Mutational analysis of a nanobody designed against a DUF1905 domain

The target is a DUF1905 domain-containing protein from Gemmatimonadota.

Target sequence: MSVSYGGEFTAKLRRYPGKGGWTFAPVPEEYAPRVTHGWGRTPVHATVDGVTWETSVWRGKNGETLLAIPKHVRRGKGDGDAVRVAIRFTAL

Starting nanobody, numbered sequentially rather than by an antibody scheme: QVQLQESGGGLVQPGGSLRLSCAASGSVESILLMGWYRQPPGKQREWVATINNRGDTRYADSVKGRFAISRDNAKNTVYLQMNDLKPEDTAVYYCNAFDEEGFSWGQGTQVTVSS

This is the structural model for those sequences.
Amino acid sequence: MSVSYGGEFTAKLRRYPGKGGWTFAPVPEEYAPRVTHGWGRTPVHATVDGVTWETSVWRGKNGETLLAIPKHVRRGKGDGDAVRVAIRFTAL
Amino acid sequence: QVQLQESGGGLVQPGGSLRLSCAASGSVESILLMGWYRQPPGKQREWVATINNRGDTRYADSVKGRFAISRDNAKNTVYLQMNDLKPEDTAVYYCNAFDEEGFSWGQGTQVTVSS
Repeated sequence: MSVSYGGEFTAKLRRYPGKGGWTFAPVPEEYAPRVTHGWGRTPVHATVDGVTWETSVWRGKNGETLLAIPKHVRRGKGDGDAVRVAIRFTAL
Repeated sequence: QVQLQESGGGLVQPGGSLRLSCAASGSVESILLMGWYRQPPGKQREWVATINNRGDTRYADSVKGRFAISRDNAKNTVYLQMNDLKPEDTAVYYCNAFDEEGFSWGQGTQVTVSS
């Protein structure tokens, strides 16, 4: 049986035009994974506004932990909008 | 959508070698990272190796010095060269790709290391 880590929080979406125009949810440090699989990346199951998928969080160059939110998940929400986020991961 | 197809698994004796291949198709232009995970019998899937678009690599400690990940960008294919194989390397090996949509996974290829 594996141990699950993570948590649930509200995040304000941010669009990063220089990163291919991806939209991210910042992950609070208290819920951010500490172990990475290269380049600050950690696999998670993410749930955003009721939609669950497998993805990864990654630590950006300024120390922030970010979760990319696909268009089909955010359903028209964009920069500045709030989403309810849950992440779960088993990596230590 | 990215589709991944693994190949190259099989049965091998301890000390032997195998090369796994993973061909990516579909929306391959958006892929940032490709890599390999494995799931040993009765255990959780674990990370093995990752390669980025520039060819830089990272490895789990358990495989450093024995495994080498590489890619052929023209073929959108990633390889895992596995040398000095041990019984604990027995697992289903999964290729993955990471982009904005998250992880994409192949169906897996079985590697069995047994005498």

All structures and binding outcomes described here come from computation, not from experiment.

Trial 1 introduces L33W in CDR1 of the starting binder, which has no reliable docked position from which to assign Leu33 contacts. The mutation is predicted to improve binding, and the variant becomes the current lead. Trp33 lies against Arg41 and Trp58 on the target's strands. An indole ring suits both guanidinium and aromatic neighbours, and its broad face probably helps anchor the binder.

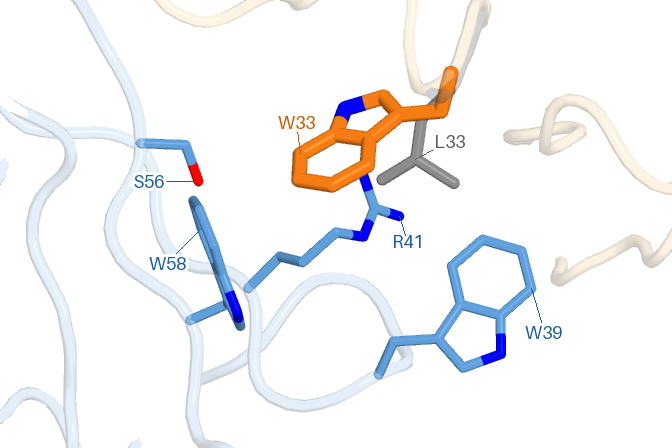
L33W near target Trp39, Arg41 and Trp58, with the old side chain in gray, the new one in orange and target residues in blue. Each close-up shows one of several predicted models, with close polar atoms joined by dashes; some don't hold up in repeat predictions, and the text doesn't count them.

Trial 2 combines D99K and G102K in CDR3, where Asp99 grazes target Trp22 and Gly102 lightly contacts target Trp53, Glu54 and Thr55. Computed binding goes down sharply, and the pair is discarded. The complex can no longer be modelled with confidence. The added positive charge or bulk may be responsible, but the two lysines cannot be judged separately.

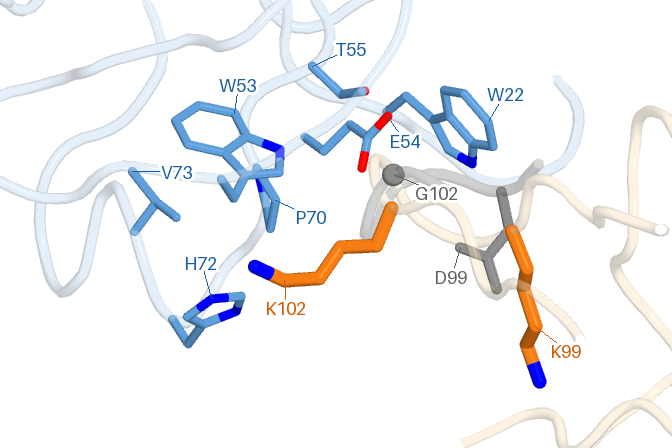
D99K and G102K laid onto the earlier pose, near target Trp22, Trp53 and Glu54.

Trial 3 pairs R58W in CDR2 with F98L in CDR3. Binder Arg58 rests on target Gly38 and Trp39, and binder Phe98 on target Trp22, Thr55, Ser56 and Trp58. The variant ranks lower and is dropped. Its placement is uncertain; leucine may cover the tryptophan-rich patch less well, or the new indole may fit poorly where a flexible arginine lay.

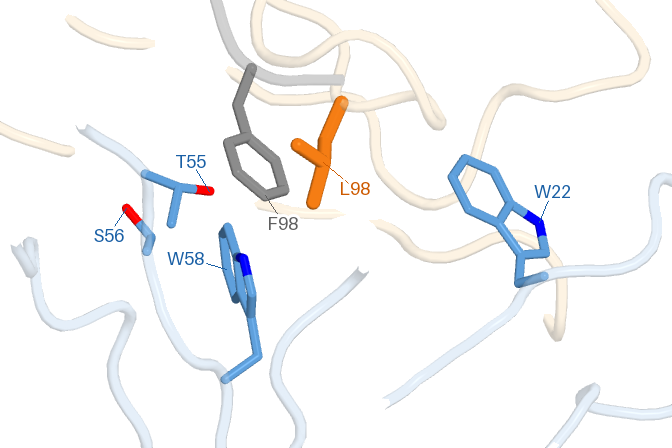
F98L with target Trp22, Thr55, Ser56 and Trp58.

Trial 4 makes D99N and F103M in CDR3. Asp99 only brushes target Trp22, while Phe103 packs against target Pro43, Glu54, Thr55 and Ser56 and forms a backbone-to-backbone hydrogen bond with Glu54. Predicted affinity rises, and both mutations enter the current lead. The new residues keep the same partners, so the contacts do not explain the gain.

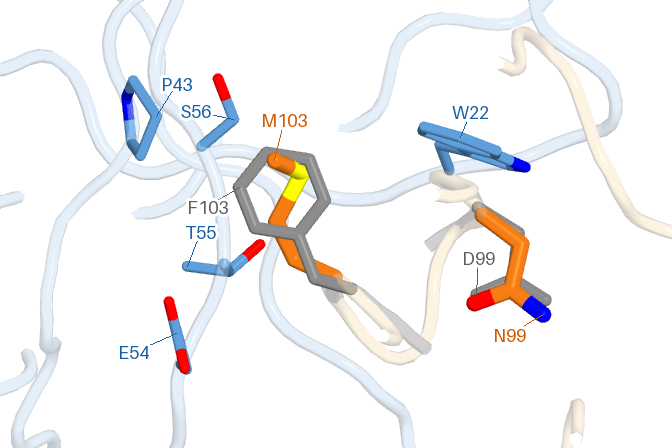
D99N and F103M with target Trp22, Pro43, Glu54 and Ser56.

In trial 5, N52H replaces a CDR2 residue lying on target Trp39, and G102A adds a methyl group at the glycine skirting target residues Trp53 to Thr55. The pair is predicted to impair binding severely and is not kept. No dependable pose emerges. Histidine might crowd Trp39 or alanine might restrict the loop, but neither effect is isolated.

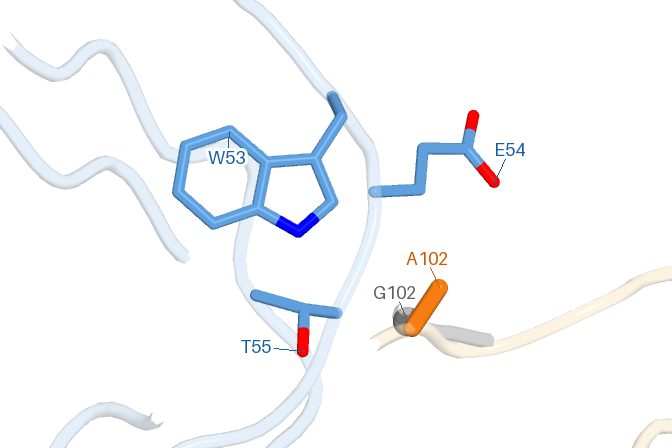
G102A beside target Trp53, Glu54 and Thr55.

Trial 6 changes CDR2 with D56E and R58Y. Both original residues contact target Trp39, and Arg58 also meets target Gly38. The variant ranks far lower, leaving the current lead in place. Docking is again unresolved. Like trial 3, it puts an aromatic ring in place of Arg58, which suggests a poor fit there, although each trial includes a second mutation.

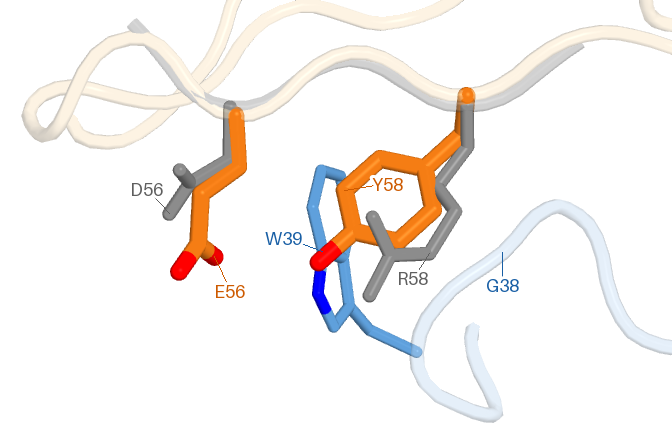
D56E and R58Y superimposed on the earlier pose, beside target Gly38 and Trp39.

Trial 7 tests E101P with G102Y in CDR3. Glu101 packs against target Pro70 and hydrogen bonds to His72 in a target helix, while Gly102 makes only glancing contact with target Trp53, Glu54 and Thr55. Predicted affinity falls steeply, and the variant is set aside. It has no well-defined binding position. Proline removes a carboxylate and a backbone NH, and tyrosine adds bulk, so either could disturb the loop.

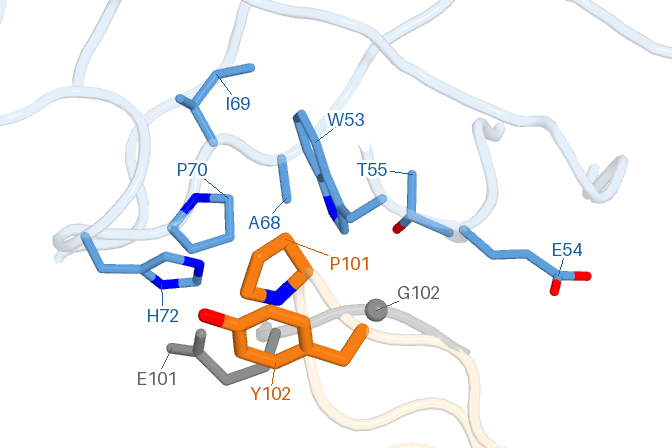
E101P and G102Y laid onto the earlier pose, near target Trp53, Pro70 and His72.

Trial 8 combines T50Q in CDR2 with M103N in CDR3. Thr50 contacts target Trp39 and hydrogen bonds to target Arg41; Met103 lies along target Pro43 and Glu54 to Ser56. Computed binding goes up, making this the current lead. Gln50 keeps the threonine's contacts and adds a hydrogen bond to the target's Gly38 backbone. Asn103 retains the backbone pairing with target Glu54 and hydrogen bonds to target Arg41, Glu54, Ser56 and the Thr55 backbone. Amides can both donate and accept hydrogen bonds, which plausibly suits this polar surface, though the credit cannot be divided.

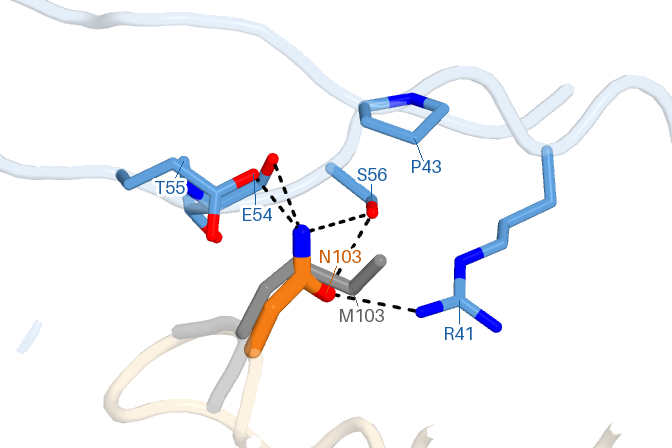
M103N among target Arg41, Glu54, Thr55 and Ser56.

Trial 9 applies F98E to the CDR3 ring that now contacts target Trp22, Arg41, Ser56 and Trp58. The variant ranks much lower and is rejected. Glu98 forms a salt bridge with target Arg41 and hydrogen bonds to Ser56, but gives up the packing against both tryptophans. Binder Trp33 also loses contact with target Trp39. The new polar bonds apparently cannot repay the lost aromatic packing and the cost of desolvating a charge.

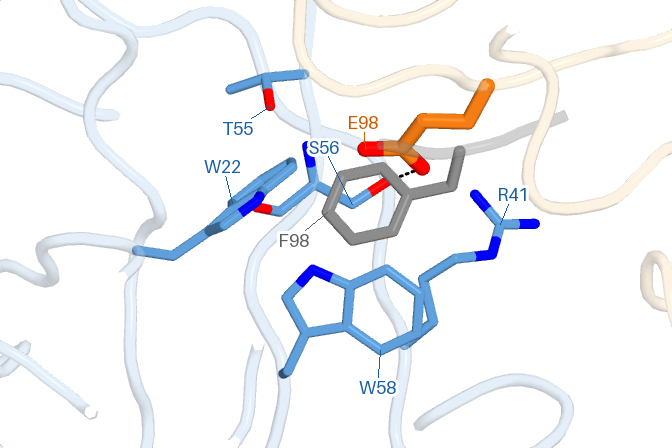
F98E with target Trp22, Arg41, Ser56 and Trp58.

Trial 10 uses R58G to remove the CDR2 side chain covering target Gly38 and Trp39. This is predicted to impair binding, so Arg58 stays. Glycine scarcely reaches Trp39, and binder Phe98 loses its contact with target Trp22. The long arginine side chain probably supplies useful packing against this target loop.

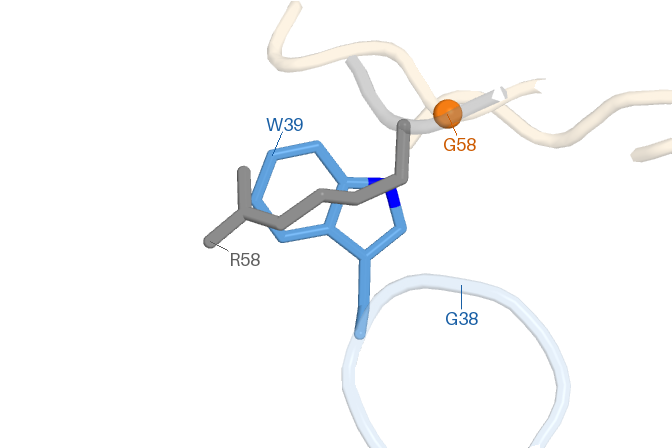
R58G beside target Gly38 and Trp39.

Trial 11 makes G102Y alone, at a CDR3 position that now just skims target Glu54 and Thr55. Predicted affinity rises, and Tyr102 joins the current lead. The ring packs against target Trp53, Pro70 and His72 and hydrogen bonds to His72, probably filling a site that glycine left empty. Framework Tyr37 of the binder also gains hydrogen bonds to target His37 and Arg41. The result points to E101P as the likelier problem in trial 7, although the surrounding sequence has since changed.

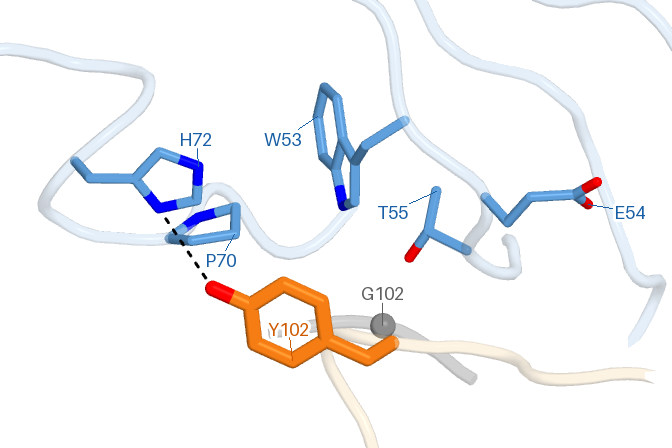
G102Y with target Trp53, Pro70 and His72.

Trial 12 pairs W33S with Y102I. Binder Trp33 now lies on target Trp39 and Trp58, and Tyr102 on target Trp53, Pro70 and His72. Computed binding goes down substantially, and both aromatics are retained. Ser33 makes only marginal contact with target Arg41, as does Ile102 with target Glu54. Vacating two aromatic patches at once is the likely cause.

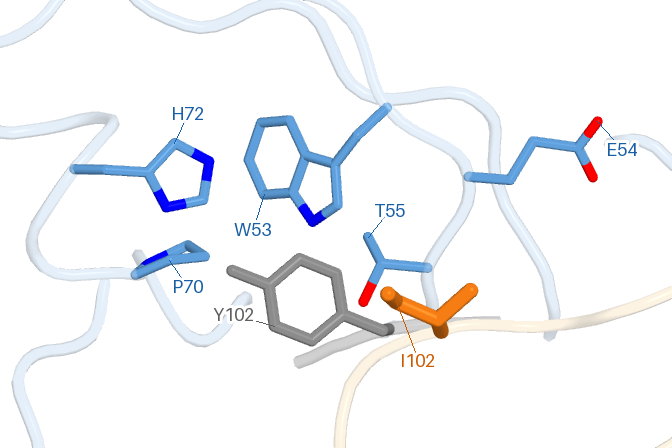
Y102I near target Trp53, Glu54, Pro70 and His72.

Trial 13 introduces Q50D in CDR2, where glutamine contacts target Trp39 and hydrogen bonds to the backbone of target Gly38. The mutation is predicted to impair binding greatly and is abandoned. The variant cannot be placed reliably. A short, charged side chain may be costly to bury beside Trp39, even with target Arg41 nearby.

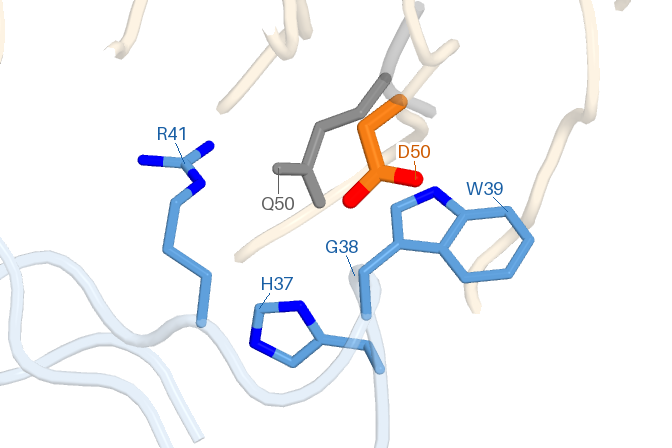
Q50D near target His37, Gly38, Trp39 and Arg41.

Trial 14 tests Y102H, replacing the tyrosine that packs on target Trp53 and Pro70 and hydrogen bonds to target His72. Predicted affinity falls markedly, so tyrosine remains. No convincing pose is found. The smaller, more polar imidazole may miss tyrosine's contacts while still needing to shed water, a cost that glycine largely avoids.

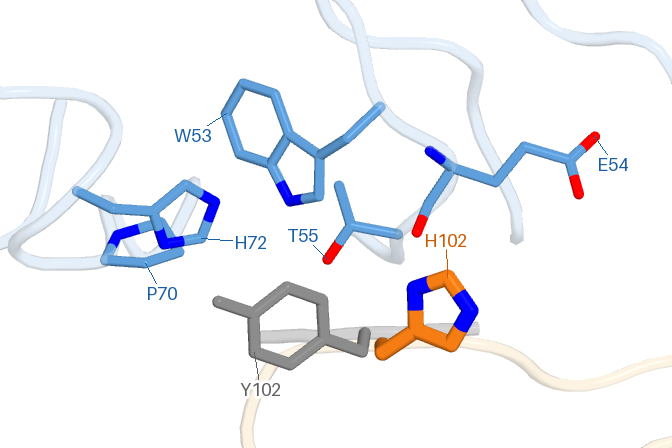
Y102H with target Trp53, Pro70 and His72.

Trial 15 combines L32K in CDR1 with Q50T, which restores the original threonine. Leu32 has no persistent target contact, while Gln50 engages target Trp39 and the Gly38 backbone. The variant ranks higher and becomes the current lead. Lys32 also lacks a steady partner, and Thr50 keeps only the Trp39 packing. In the binder's framework, Arg45 gains contact with target Ala91, and Trp47 forms a backbone hydrogen bond with target Leu92. Better seating of the target's C-terminal end may account for the gain, which cannot be assigned to either mutation.

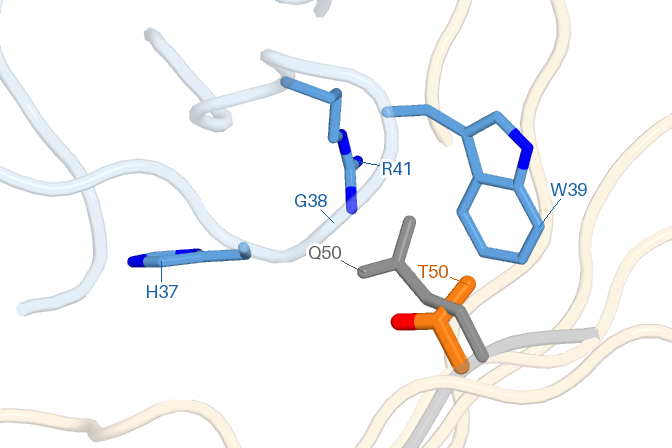
Q50T near target His37, Gly38, Trp39 and Arg41.

Trial 16 makes T57V at a CDR2 residue on the fringe of target Trp39. Computed binding is essentially unchanged, and Thr57 is kept. Valine is equally peripheral, so this position probably contributes little. The backbone bond between binder Trp47 and target Leu92 disappears without evident cost, which weakens it as an explanation for trial 15.

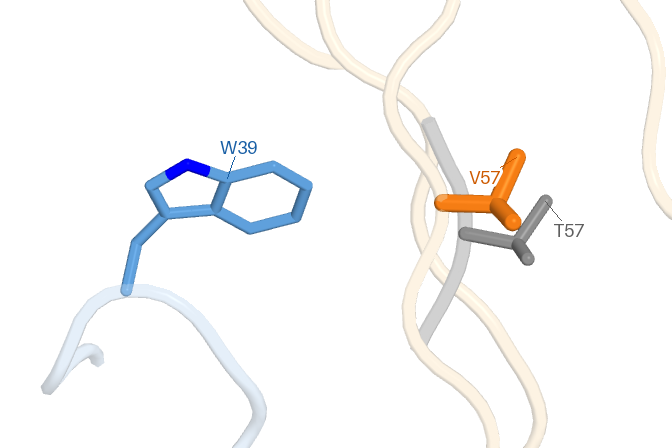
T57V beside target Trp39.

Trial 17 applies the same exchange, T50V, to the CDR2 threonine packed against target Trp39. Predicted affinity holds about level, and the current lead stands. Valine preserves the packing with a similar shape, suggesting that the threonine hydroxyl is dispensable here.

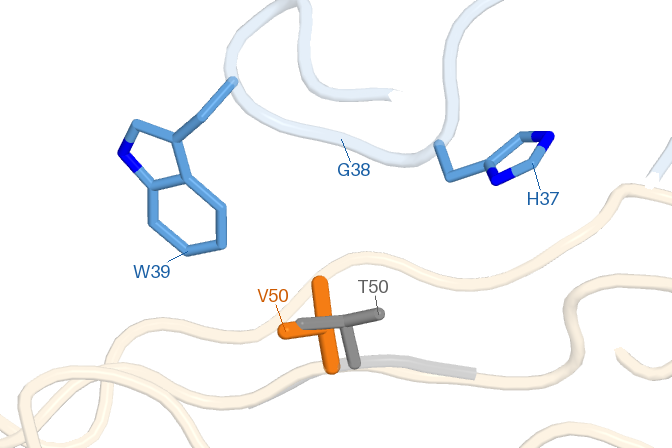
T50V with target His37, Gly38 and Trp39.

Trial 18 combines Y102G and N103D in CDR3. Tyr102 occupies the site formed by target Trp53, Pro70 and His72, while Asn103 hydrogen bonds to target Arg41 and pairs with the target's Glu54 backbone. The variant ranks far lower and is not adopted. Asp103 keeps that pairing and gains a salt bridge with Arg41 and hydrogen bonds to target Ser56, but Gly102 leaves the tyrosine's site nearly empty. Given trial 11, losing the ring probably explains at least part of the decline; the aspartate's own effect is unknown.

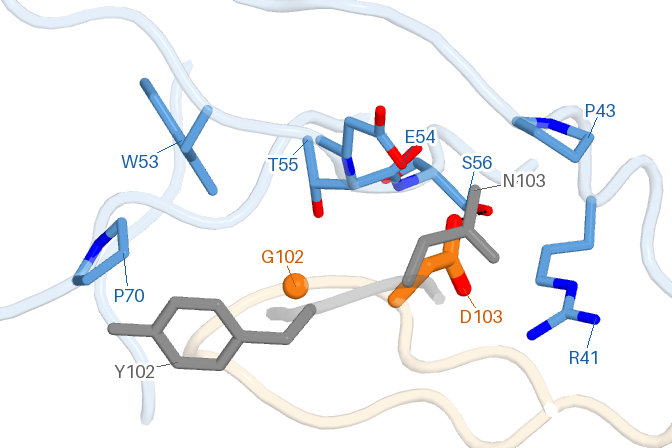
Y102G and N103D with target Arg41, Trp53, Glu54, Ser56 and Pro70.

Trial 19 introduces W33A, removing the CDR1 indole that contacts target Trp39 and Trp58. Computed binding goes down, and Trp33 is retained. Alanine makes no lasting target contact, and the binder's Arg45 and Trp47 lose their links to target Ala91 and Leu92. Together with trial 1, this supports a role for the large ring as an anchor.

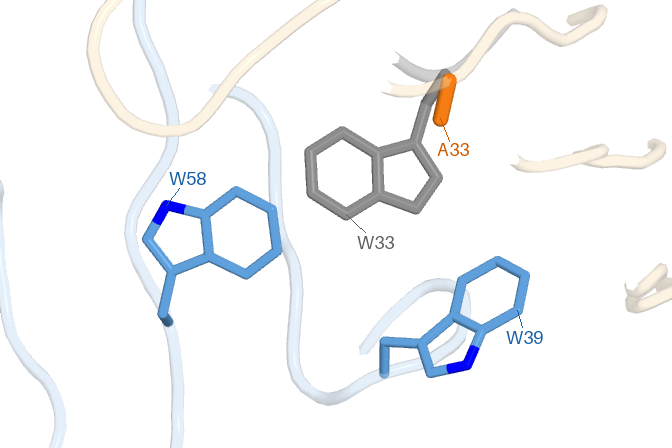
W33A near target Trp39 and Trp58.

The best design overall is that of trial 15, which differs from the start by L32K, L33W, D99N, G102Y and F103N. It ranks far higher than the starting nanobody and has a confidently predicted interface.

Final sequence: QVQLQESGGGLVQPGGSLRLSCAASGSVESIKWMGWYRQPPGKQREWVATINNRGDTRYADSVKGRFAISRDNAKNTVYLQMNDLKPEDTAVYYCNAFNEEYNSWGQGTQVTVSS

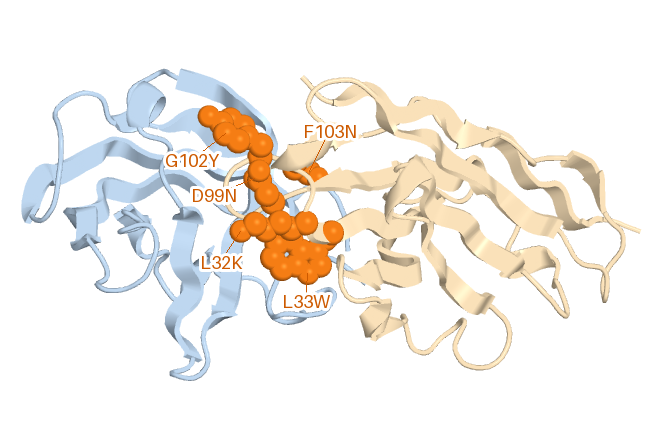
The final complex, with the target in pale blue, the binder in pale orange and side chains that differ from the start as orange spheres.

For this target, the predictions favor large aromatic side chains at three binder positions: Trp33 against target Trp39 and Trp58, Phe98 against target Arg41 and Trp58, and Tyr102 against target Trp53, Pro70 and His72. Around target Trp39, they favor the long side chain of binder Arg58 and an uncharged residue at position 50, where threonine and valine perform alike. Binder Asn52 and Asp56 also line this patch, but neither is tested alone.

CDR3 follows the target's strand from Trp53 to Thr55, with backbone hydrogen bonds from binder Glu101 and Asn103. Position 103 keeps its backbone pairing with several side chains, and the favored design has a neutral amide there that also reaches target Arg41. The binder's framework completes the modelled interface, with Tyr37 hydrogen bonding to target His37 and Arg41 and with Gln44, Arg45 and Trp47 meeting the target's C-terminal end.

The predictions argue against shrinking the aromatic anchors, removing the Arg58 side chain, or placing an acid at position 50 or 98. Proline at 101 and aromatics at 58 are suspect, though seen only in paired mutations. Both variants that gain a salt bridge to target Arg41 also lose an aromatic ring and rank far lower, so the predictions favor preserving that packing over adding a charge pair.